Editing a minibinder against the 3'-phosphoesterase domain of DNA ligase D

The target was the 3'-phosphoesterase domain of DNA ligase D.

Target sequence: MPEHPIYVIQKHAASHLHYDFRLEVCGVLKSWAIPKGPSTDPRVKRLAMPTEDHPLEYATFEGVIPEGQYGAGTVMVWDIGTYRNLRGDEADMEQAYGEGRIEVWLEGRKLKGGYALIRAGRMGDKRGWLLIKMRDEYANKPEDPAVTEPDSALTGRTLEEISGG

Starting binder sequence: NEEERRERYEKFEKALKEIFKKSKDKKDLAKRIKPLARKYGIDEDSLKFLLKQLKDSDDREQQFDFILDFFQFVKFKQ

Predicted structure:
């Protein structure tokens, strides 16, 4: 059993390409949709919108969701690994989520170092969050990862290869 | 339907590009963004959130990208 909770980013080619940032909290994957994907530049704020919790088993799903189902399209495990809570231990993550300030140290295959998820305000009947790279030795590493590291962290496949092309 | 959403998104993006070309500073940008957002039925709480994020940044490219991402998640009037 891993000592640290799961971190994953899934790249999802649906009606619009987006990335799903997911953290294991209290036995589920807490999830945010990030249209442009993560940035390693500490000056950049990415809009992160909360989405449905997912079961932990979904963290390694890579494949095609058929037409007619929710979330139809191609799903890639773009990055995967573990994380540490920078504000306390793992048990404090539910509290950090409820307070709307999460600070984690990622140990992914592509992304490493400090990231903050900050609940920033109302957007109608939902709350908008921001995903922000913290300033540390991994700032801008890799540079522009959605472009420079486009393929699966699990298999090395492109979205096209995963879709069966 | 998805075709209508794509057409509306493309029209919004085009209008936003023109606003960014014409705007001289953040105050001018905010003045021009408000009527565009209201035309597309963006609610006042969402508009307030958007304008706050624009104030906190001086990077035009980041502002443009943020507004486009924002537009994907806001509820539109019918």
């Amino acid at each position: 059993m891993p000592e640290h909770p799961i971190y994953v980013i899934q790249k999802h080619a649906a009606s619009h390409l987006h990335y799903d940032f997911r953290l294991e909290v209290c036995g589920v994957l807490k999830s945010w949709a990030i249209p442009k994907g993560p940035s390693t530049d500490p000056r950049v704020k990415r809009l992160a919108m909360p989405t449905e919790d997912h079961p932990l088993e979904y963290a390694t799903f890579e494949g095609v969701i058929p037409e007619g189902q929710y979330g139809a399209g191609t799903v890639m495990v773009w990055d995967i690994g573990t994380y540490r809570n920078l504000r306390g231990d793992e048990a404090d993550m539910e509290q950090a989520y409820g307070e709307g300030r999460i600070e984690v140290w990622l140990e992914g295959r592509k992304l490493k170092g400090g990231y903050a998820l900050i609940r920033a305000g109302r957007m109608g009947d939902k709350r908008g969050w921001l995903l922000i790279k913290m300033r540390d030795e991994y700032a801008n590493k890799p540079e522009d990862p959605a472009v420079t590291e486009p393929d699966s962290a699990l298999t090395g496949r492109t979205l096209e290869e995963i879709s069966g092309g | 339907n998805e075709e209508e959403r794509r057409e509306r998104y493309e029209k919004f993006e085009k209008a936003l590009k023109e606003i960014f070309k014409k705007s001289k500073d953040k105050k001018d940008l905010a003045k021009r963004i408000k009527p565009l957002a209201r035309k597309y039925g963006i609610d006042e709480d969402s508009l307030k959130f958007l304008l706050k994020q624009l104030k906190d940044s001086d990077d035009r490219e980041q502002q443009f990208d943020f507004i486009l991402d924002f537009f994907q998640f806001v509820k539109f009037k019918q």

All structures and changes in binding described here came from computation, and none was measured.

The first step applied p.Ser46Gln/p.Asp69Phe to the starting binder, which served as the parent. Ser46, in helix 3, had hydrogen-bonded to the backbone of target Gly124, while Asp69, in helix 4, had rested against target Pro35, Lys36 and Leu47. The pair was predicted to diminish binding greatly and was discarded. No reliable bound arrangement emerged. Either larger side chain might have crowded the interface, but their effects could not be separated.

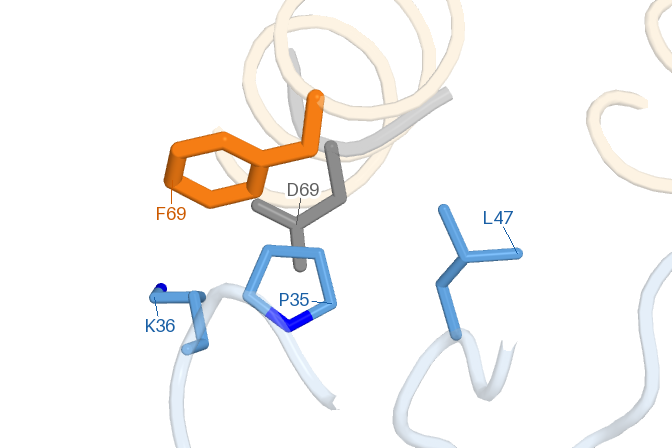
The p.Asp69Phe edit, with the old side chain in gray, the new one in orange, and target Pro35, Lys36 and Leu47 in blue. These views use one predicted model apiece and draw its polar contacts as dashes; the text follows the consensus of the predictions, so the two can differ.

The second step, p.Ser46Val, changed only the serine that bonded to target Gly124. Predicted binding fell sharply, and the binder could not be placed with confidence. Valine has no hydroxyl and branches close to the backbone, so it probably suited this spot less well than a small polar residue.

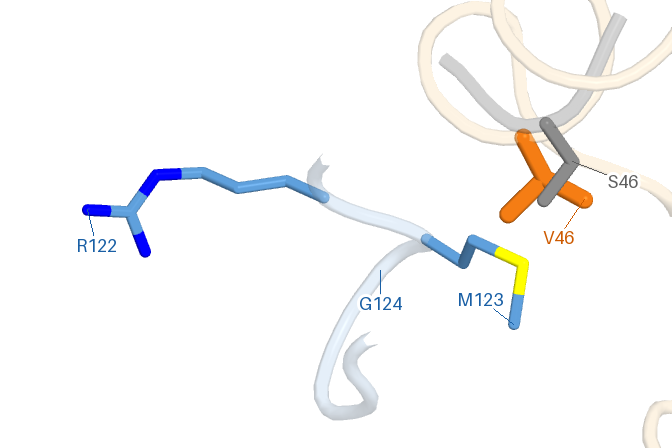
The p.Ser46Val edit beside target Arg122, Met123 and Gly124.

In the third step, p.Phe73Asn replaced a helix 4 ring that lay against target Ala33, Pro35, Leu47 and Met49. This was predicted to diminish binding severely. The resulting complex was too uncertain to interpret, but a short polar amide was presumably a poor partner for so hydrophobic a patch.

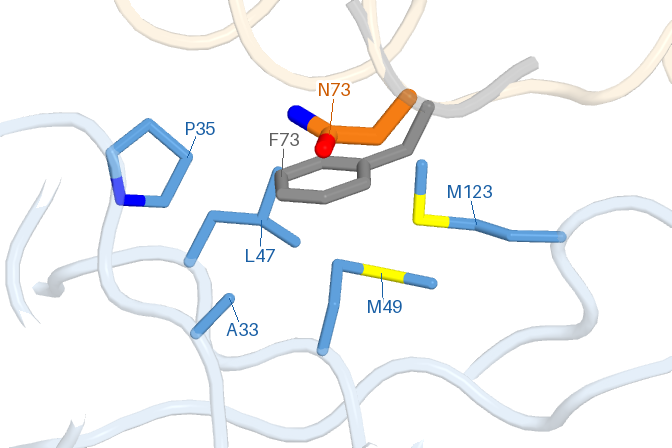
The p.Phe73Asn edit among target Ala33, Pro35, Leu47, Met49 and Met123.

The fourth step made p.Asp69Ile, at the aspartate touching target Pro35, Lys36 and Leu47. Predicted binding was about the same, and the parent was retained. Isoleucine met the same target residues, with some contacts gained and others lost elsewhere. The negative charge thus seemed dispensable despite the nearby lysine, although a hydrophobic replacement brought no evident benefit.

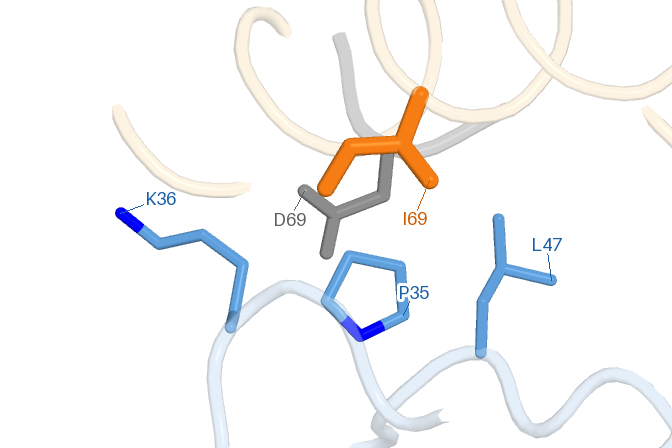
The p.Asp69Ile edit with target Pro35, Lys36 and Leu47.

The fifth step, p.Phe49Tyr, added a hydroxyl to a helix 3 ring that covered target Leu47, Ala120, Gly121, Met123 and Gly128. A large loss of binding was predicted, with no dependable placement of the binder. Burying a hydroxyl without a hydrogen-bond partner is costly, which may explain the result on this largely nonpolar surface.

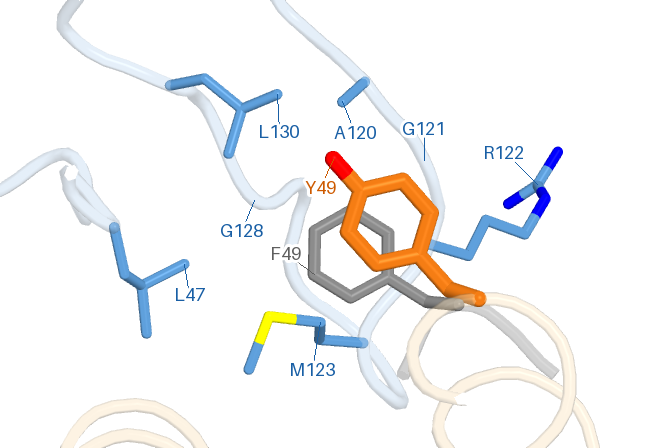
The p.Phe49Tyr variant laid onto the parent's pose, with target residues including Leu47, Ala120, Gly121 and Met123.

The sixth step combined p.Gln62Leu/p.Asp69Tyr in helix 4. Gln62 had touched target Val44, and Asp69 had met target Pro35, Lys36 and Leu47. Together the edits were predicted to diminish binding greatly, and they left the bound geometry unresolved. An aromatic ring at binder position 69 may have been too bulky, but losing the glutamine could equally have been responsible.

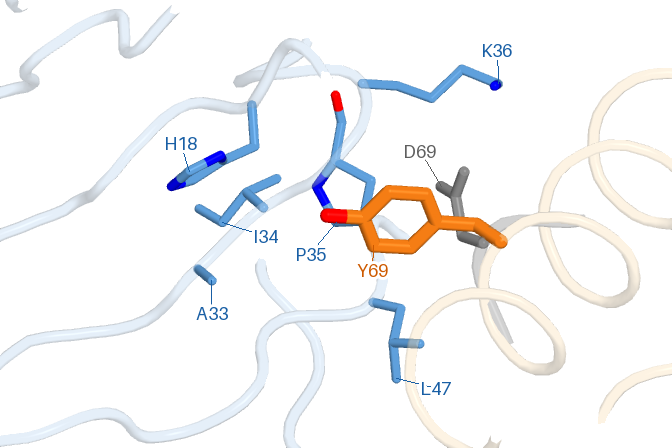
The p.Asp69Tyr edit, with the variant laid onto the parent's pose, near target His18, Ala33, Pro35, Lys36 and Leu47.

The seventh step was p.Phe49Tyr/p.Asp69Glu, altering the ring that lay over target Ala120, Gly121 and Met123 and the acid beside target Pro35 and Lys36. Predicted binding diminished, though less steeply than with the tyrosine alone. Again there was no trustworthy complex. The tyrosine was the likely liability, and no contacts were available to explain the milder loss.

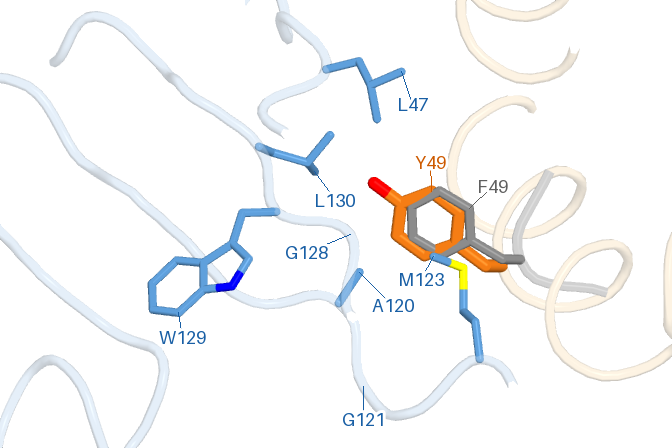
The p.Phe49Tyr edit amid target residues including Leu47, Ala120, Gly121, Met123 and Leu130.

In the eighth step, p.Asp69Ser shortened the side chain facing target Pro35, Lys36 and Leu47. The edit was predicted to boost binding, and this variant became the parent. Serine stayed against target Pro35 and Leu47 but no longer reached Lys36. Elsewhere, binder Tyr9 and Gln72 gained contact with target His16, and binder Val74 with target Met123, while binder Gln53 lost its hydrogen bond to target Lys45. Since isoleucine had also removed the charge without benefit, small size probably mattered, perhaps by letting helix 4 settle more snugly.

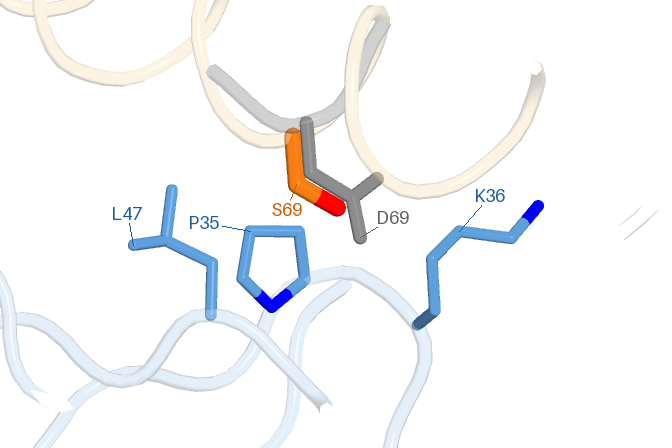
The p.Asp69Ser edit facing target Pro35, Lys36 and Leu47.

The ninth step, p.Phe73Leu, returned to the ring seated on target Ala33, Pro35, Leu47 and Met49. A large boost in binding was predicted, and the edit was carried forward. Leucine kept those partners and added target Met123. Binder Phe70 also reached target Leu47, and binder Gln72 hydrogen-bonded to the backbone of target Leu17, although the salt bridge from binder Asp56 to target Lys45 disappeared. Taken with the asparagine result, this suggested that the patch needed a hydrophobic group and accommodated a branched aliphatic one better than a broad ring.

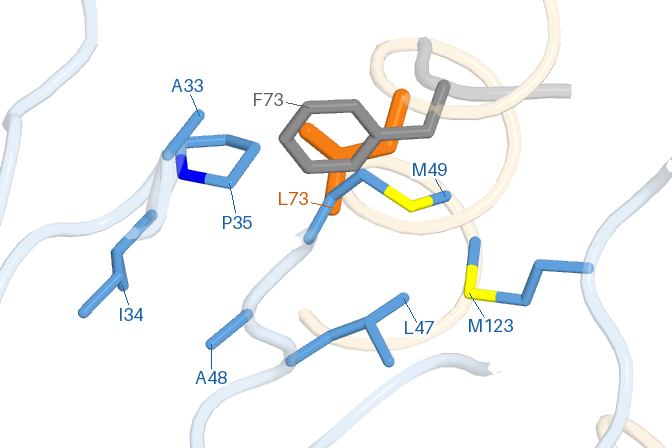
The p.Phe73Leu edit surrounded by target residues including Ala33, Pro35, Leu47, Met49 and Met123.

The tenth step introduced p.Asp45Gln/p.Gln62Asp. Asp45, in helix 3, had leaned on target Arg122 and formed a salt bridge with it, and Gln62 had touched target Val44. The combination was predicted to diminish binding greatly and was dropped. Both new residues kept their neighbors, but the bridge to target Arg122 was gone, while that between binder Asp56 and target Lys45 returned. The cost could have come from the lost charge pair, from placing a carboxylate beside a valine, or from both.

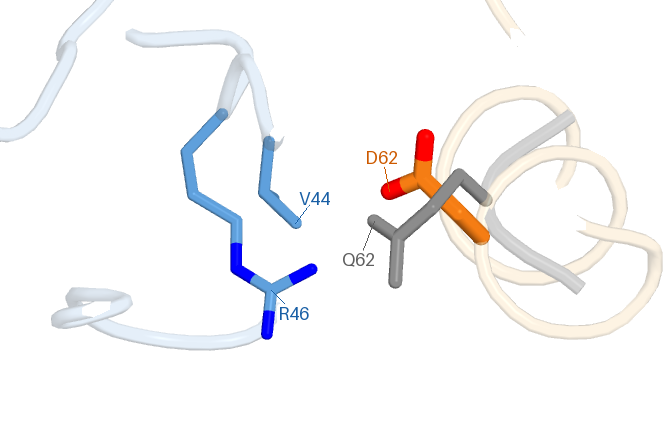
The p.Gln62Asp edit near target Val44 and Arg46.

The eleventh step, p.Glu10Asp, shortened a helix 1 residue that had no persistent contact with the target. It left predicted binding essentially unchanged and was not kept. Aspartate made no lasting contact either, consistent with a conservative edit away from the interface.

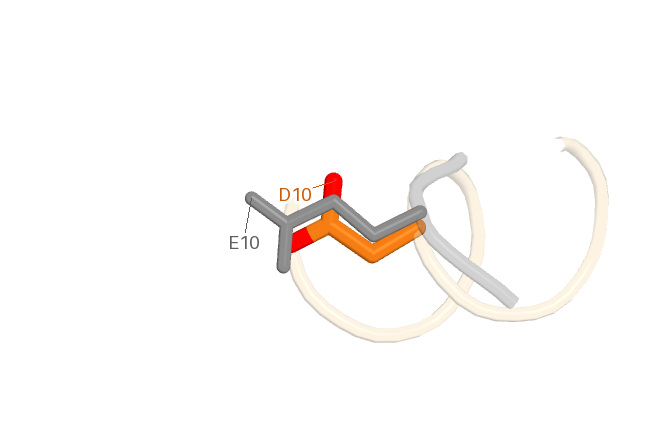
The p.Glu10Asp edit, with no target residue near enough to be drawn.

The twelfth step made p.Val74Leu/p.Gln78Asn. Val74, in helix 4, had touched target Met123, whereas Gln78, at the end of the binder's C-terminal loop, had no regular partner. The pair was predicted to boost binding, and both edits passed into the parent. Leu74 remained on target Met123. Asn78 lay against target Ala14 and His16 and hydrogen-bonded to target His18 and to the backbone of target Ser15 and His16. This anchoring of the tail offered a plausible explanation, but a better fit of the leucine could also have contributed, and neither edit was tested alone.

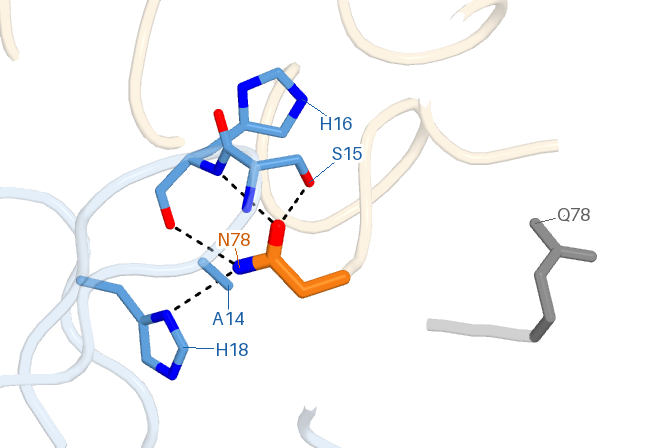
The p.Gln78Asn edit, with the old binder laid onto the new pose, beside target Ala14, Ser15, His16 and His18.

In the thirteenth step, p.Gln72Phe replaced a helix 4 residue that touched target His16 and Pro35 and bonded to the backbone of target Leu17. Little change in binding was predicted, so the parent stood. The ring kept the packing and extended it to target His18, but could not make the hydrogen bond. Binder Lys77 also reached target His18, and binder Glu2 took over from Asn78 in bonding to the backbone of target Ser15. Added packing may have roughly offset the lost polar interaction.

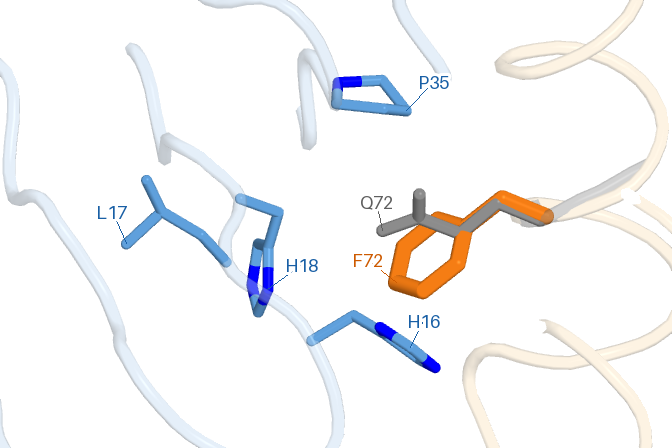
The p.Gln72Phe edit with target His16, Leu17, His18 and Pro35.

The fourteenth step, p.Lys77Phe, altered a tail residue with no stable hold on the target. Predicted binding stayed about level, and lysine was retained. Phe77 lay against target His16 and hydrogen-bonded to it through its own backbone. However, binder Leu73 lost touch with target Met123, and binder Asn78 lost its bond to target Ser15, so gains and losses apparently canceled.

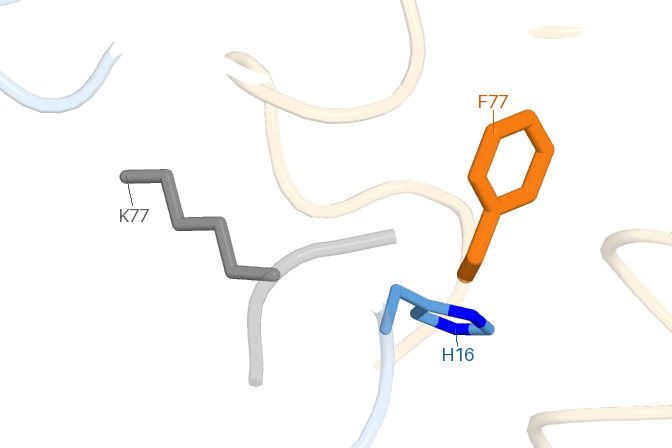
The p.Lys77Phe edit next to target His16, with the old binder laid onto the new pose.

The fifteenth step was p.Gln62Val, at the glutamine resting on target Val44. This single edit was predicted to diminish binding greatly. The new valine only grazed target Val44, and the bond from binder Asn78 to target Ser15 was lost, though binder Asp56 regained its salt bridge to target Lys45. Glutamine's reach may have mattered, since the leucine and aspartate tried here in unfavorable pairs were also shorter. Valine's weak preference for helices could have added to the cost.

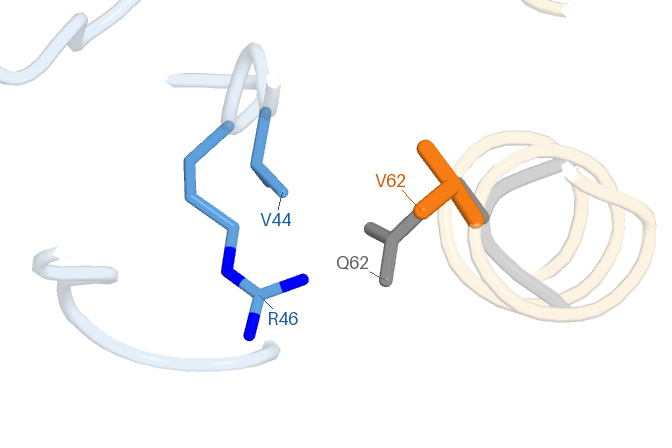
The p.Gln62Val edit near target Val44 and Arg46.

In the sixteenth step, p.Ser46Pro replaced the serine that by then hydrogen-bonded to the backbone of target Arg122 and Gly124. Binding was predicted to diminish, and the edit was set aside. Proline touched target Met123 but made neither bond, while binder Leu73 lost target Met123 and binder Asn78 lost its bond to target Ser15. As with valine, a nonpolar side chain seemed unable to stand in for the hydroxyl.

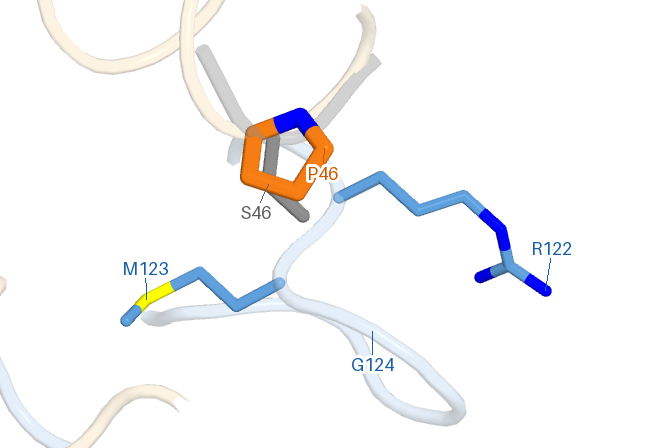
The p.Ser46Pro edit beside target Arg122, Met123 and Gly124.

The seventeenth step, p.Phe49Trp, enlarged the ring lying on target Leu47, Ala120, Gly121 and Met123. It was predicted to diminish binding, and the parent was kept. Tryptophan preserved those contacts and spread to target Gly128 and Leu130, while binder Gln53 recovered its hydrogen bond to target Lys45. The contacts therefore did not explain the loss, although the tyrosine and tryptophan results together suggested a site closely matched to phenylalanine.

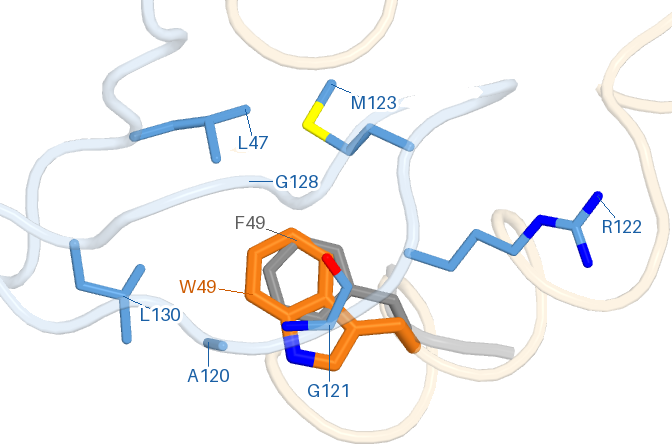
The p.Phe49Trp edit over target residues including Leu47, Ala120, Gly121, Met123, Gly128 and Leu130.

The best design overall was the parent established in the twelfth step, carrying p.Asp69Ser/p.Phe73Leu/p.Val74Leu/p.Gln78Asn. It was predicted to bind far better than the starting binder, and its interface was modeled with confidence.

Final binder sequence: NEEERRERYEKFEKALKEIFKKSKDKKDLAKRIKPLARKYGIDEDSLKFLLKQLKDSDDREQQFDFILSFFQLLKFKN

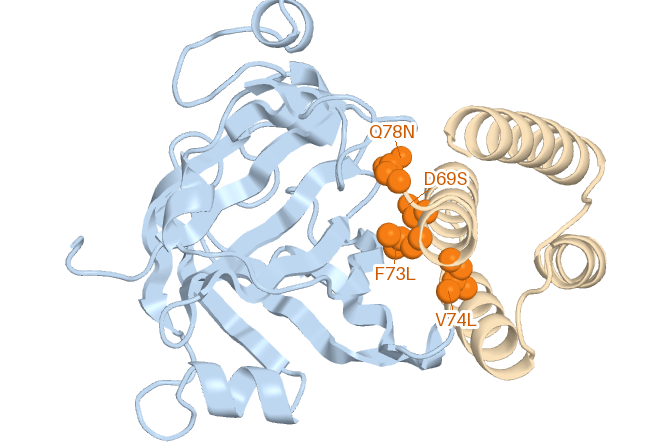
The whole final complex, with the target in pale blue, the binder in pale orange, and side chains that differ from the start as orange spheres.

The predictions favored a binder that covered the target's hydrophobic strand surface, around Leu47 and Met123, with closely fitted nonpolar side chains. Phenylalanine was preferred at binder position 49 and leucine at 73, supported by Leu74 and the unedited Phe66 and Phe70. A small residue, serine, did best at binder position 69, opposite target Pro35. Around this core, the favored design placed polar groups: Ser46 against the backbone of target Arg122 and Gly124, Asp45 beside target Arg122, the long Gln62 on target Val44, and Gln72 and Asn78 along the target stretch from Ala14 to His18. The evidence for binder Asp45, Leu74 and Asn78 came only from paired edits.

The predictions argued against a polar residue such as asparagine at binder position 73, tyrosine or tryptophan at 49, loss of the hydroxyl at 46, and a shorter side chain at 62. Aromatic rings at 69 were suspect, though never tested alone. Extra rings at 72 or 77 brought no predicted gain, and restoring polar contacts to target Lys45 did not rescue any variant, so the fit of each side chain appeared to matter more than simply touching more of the target.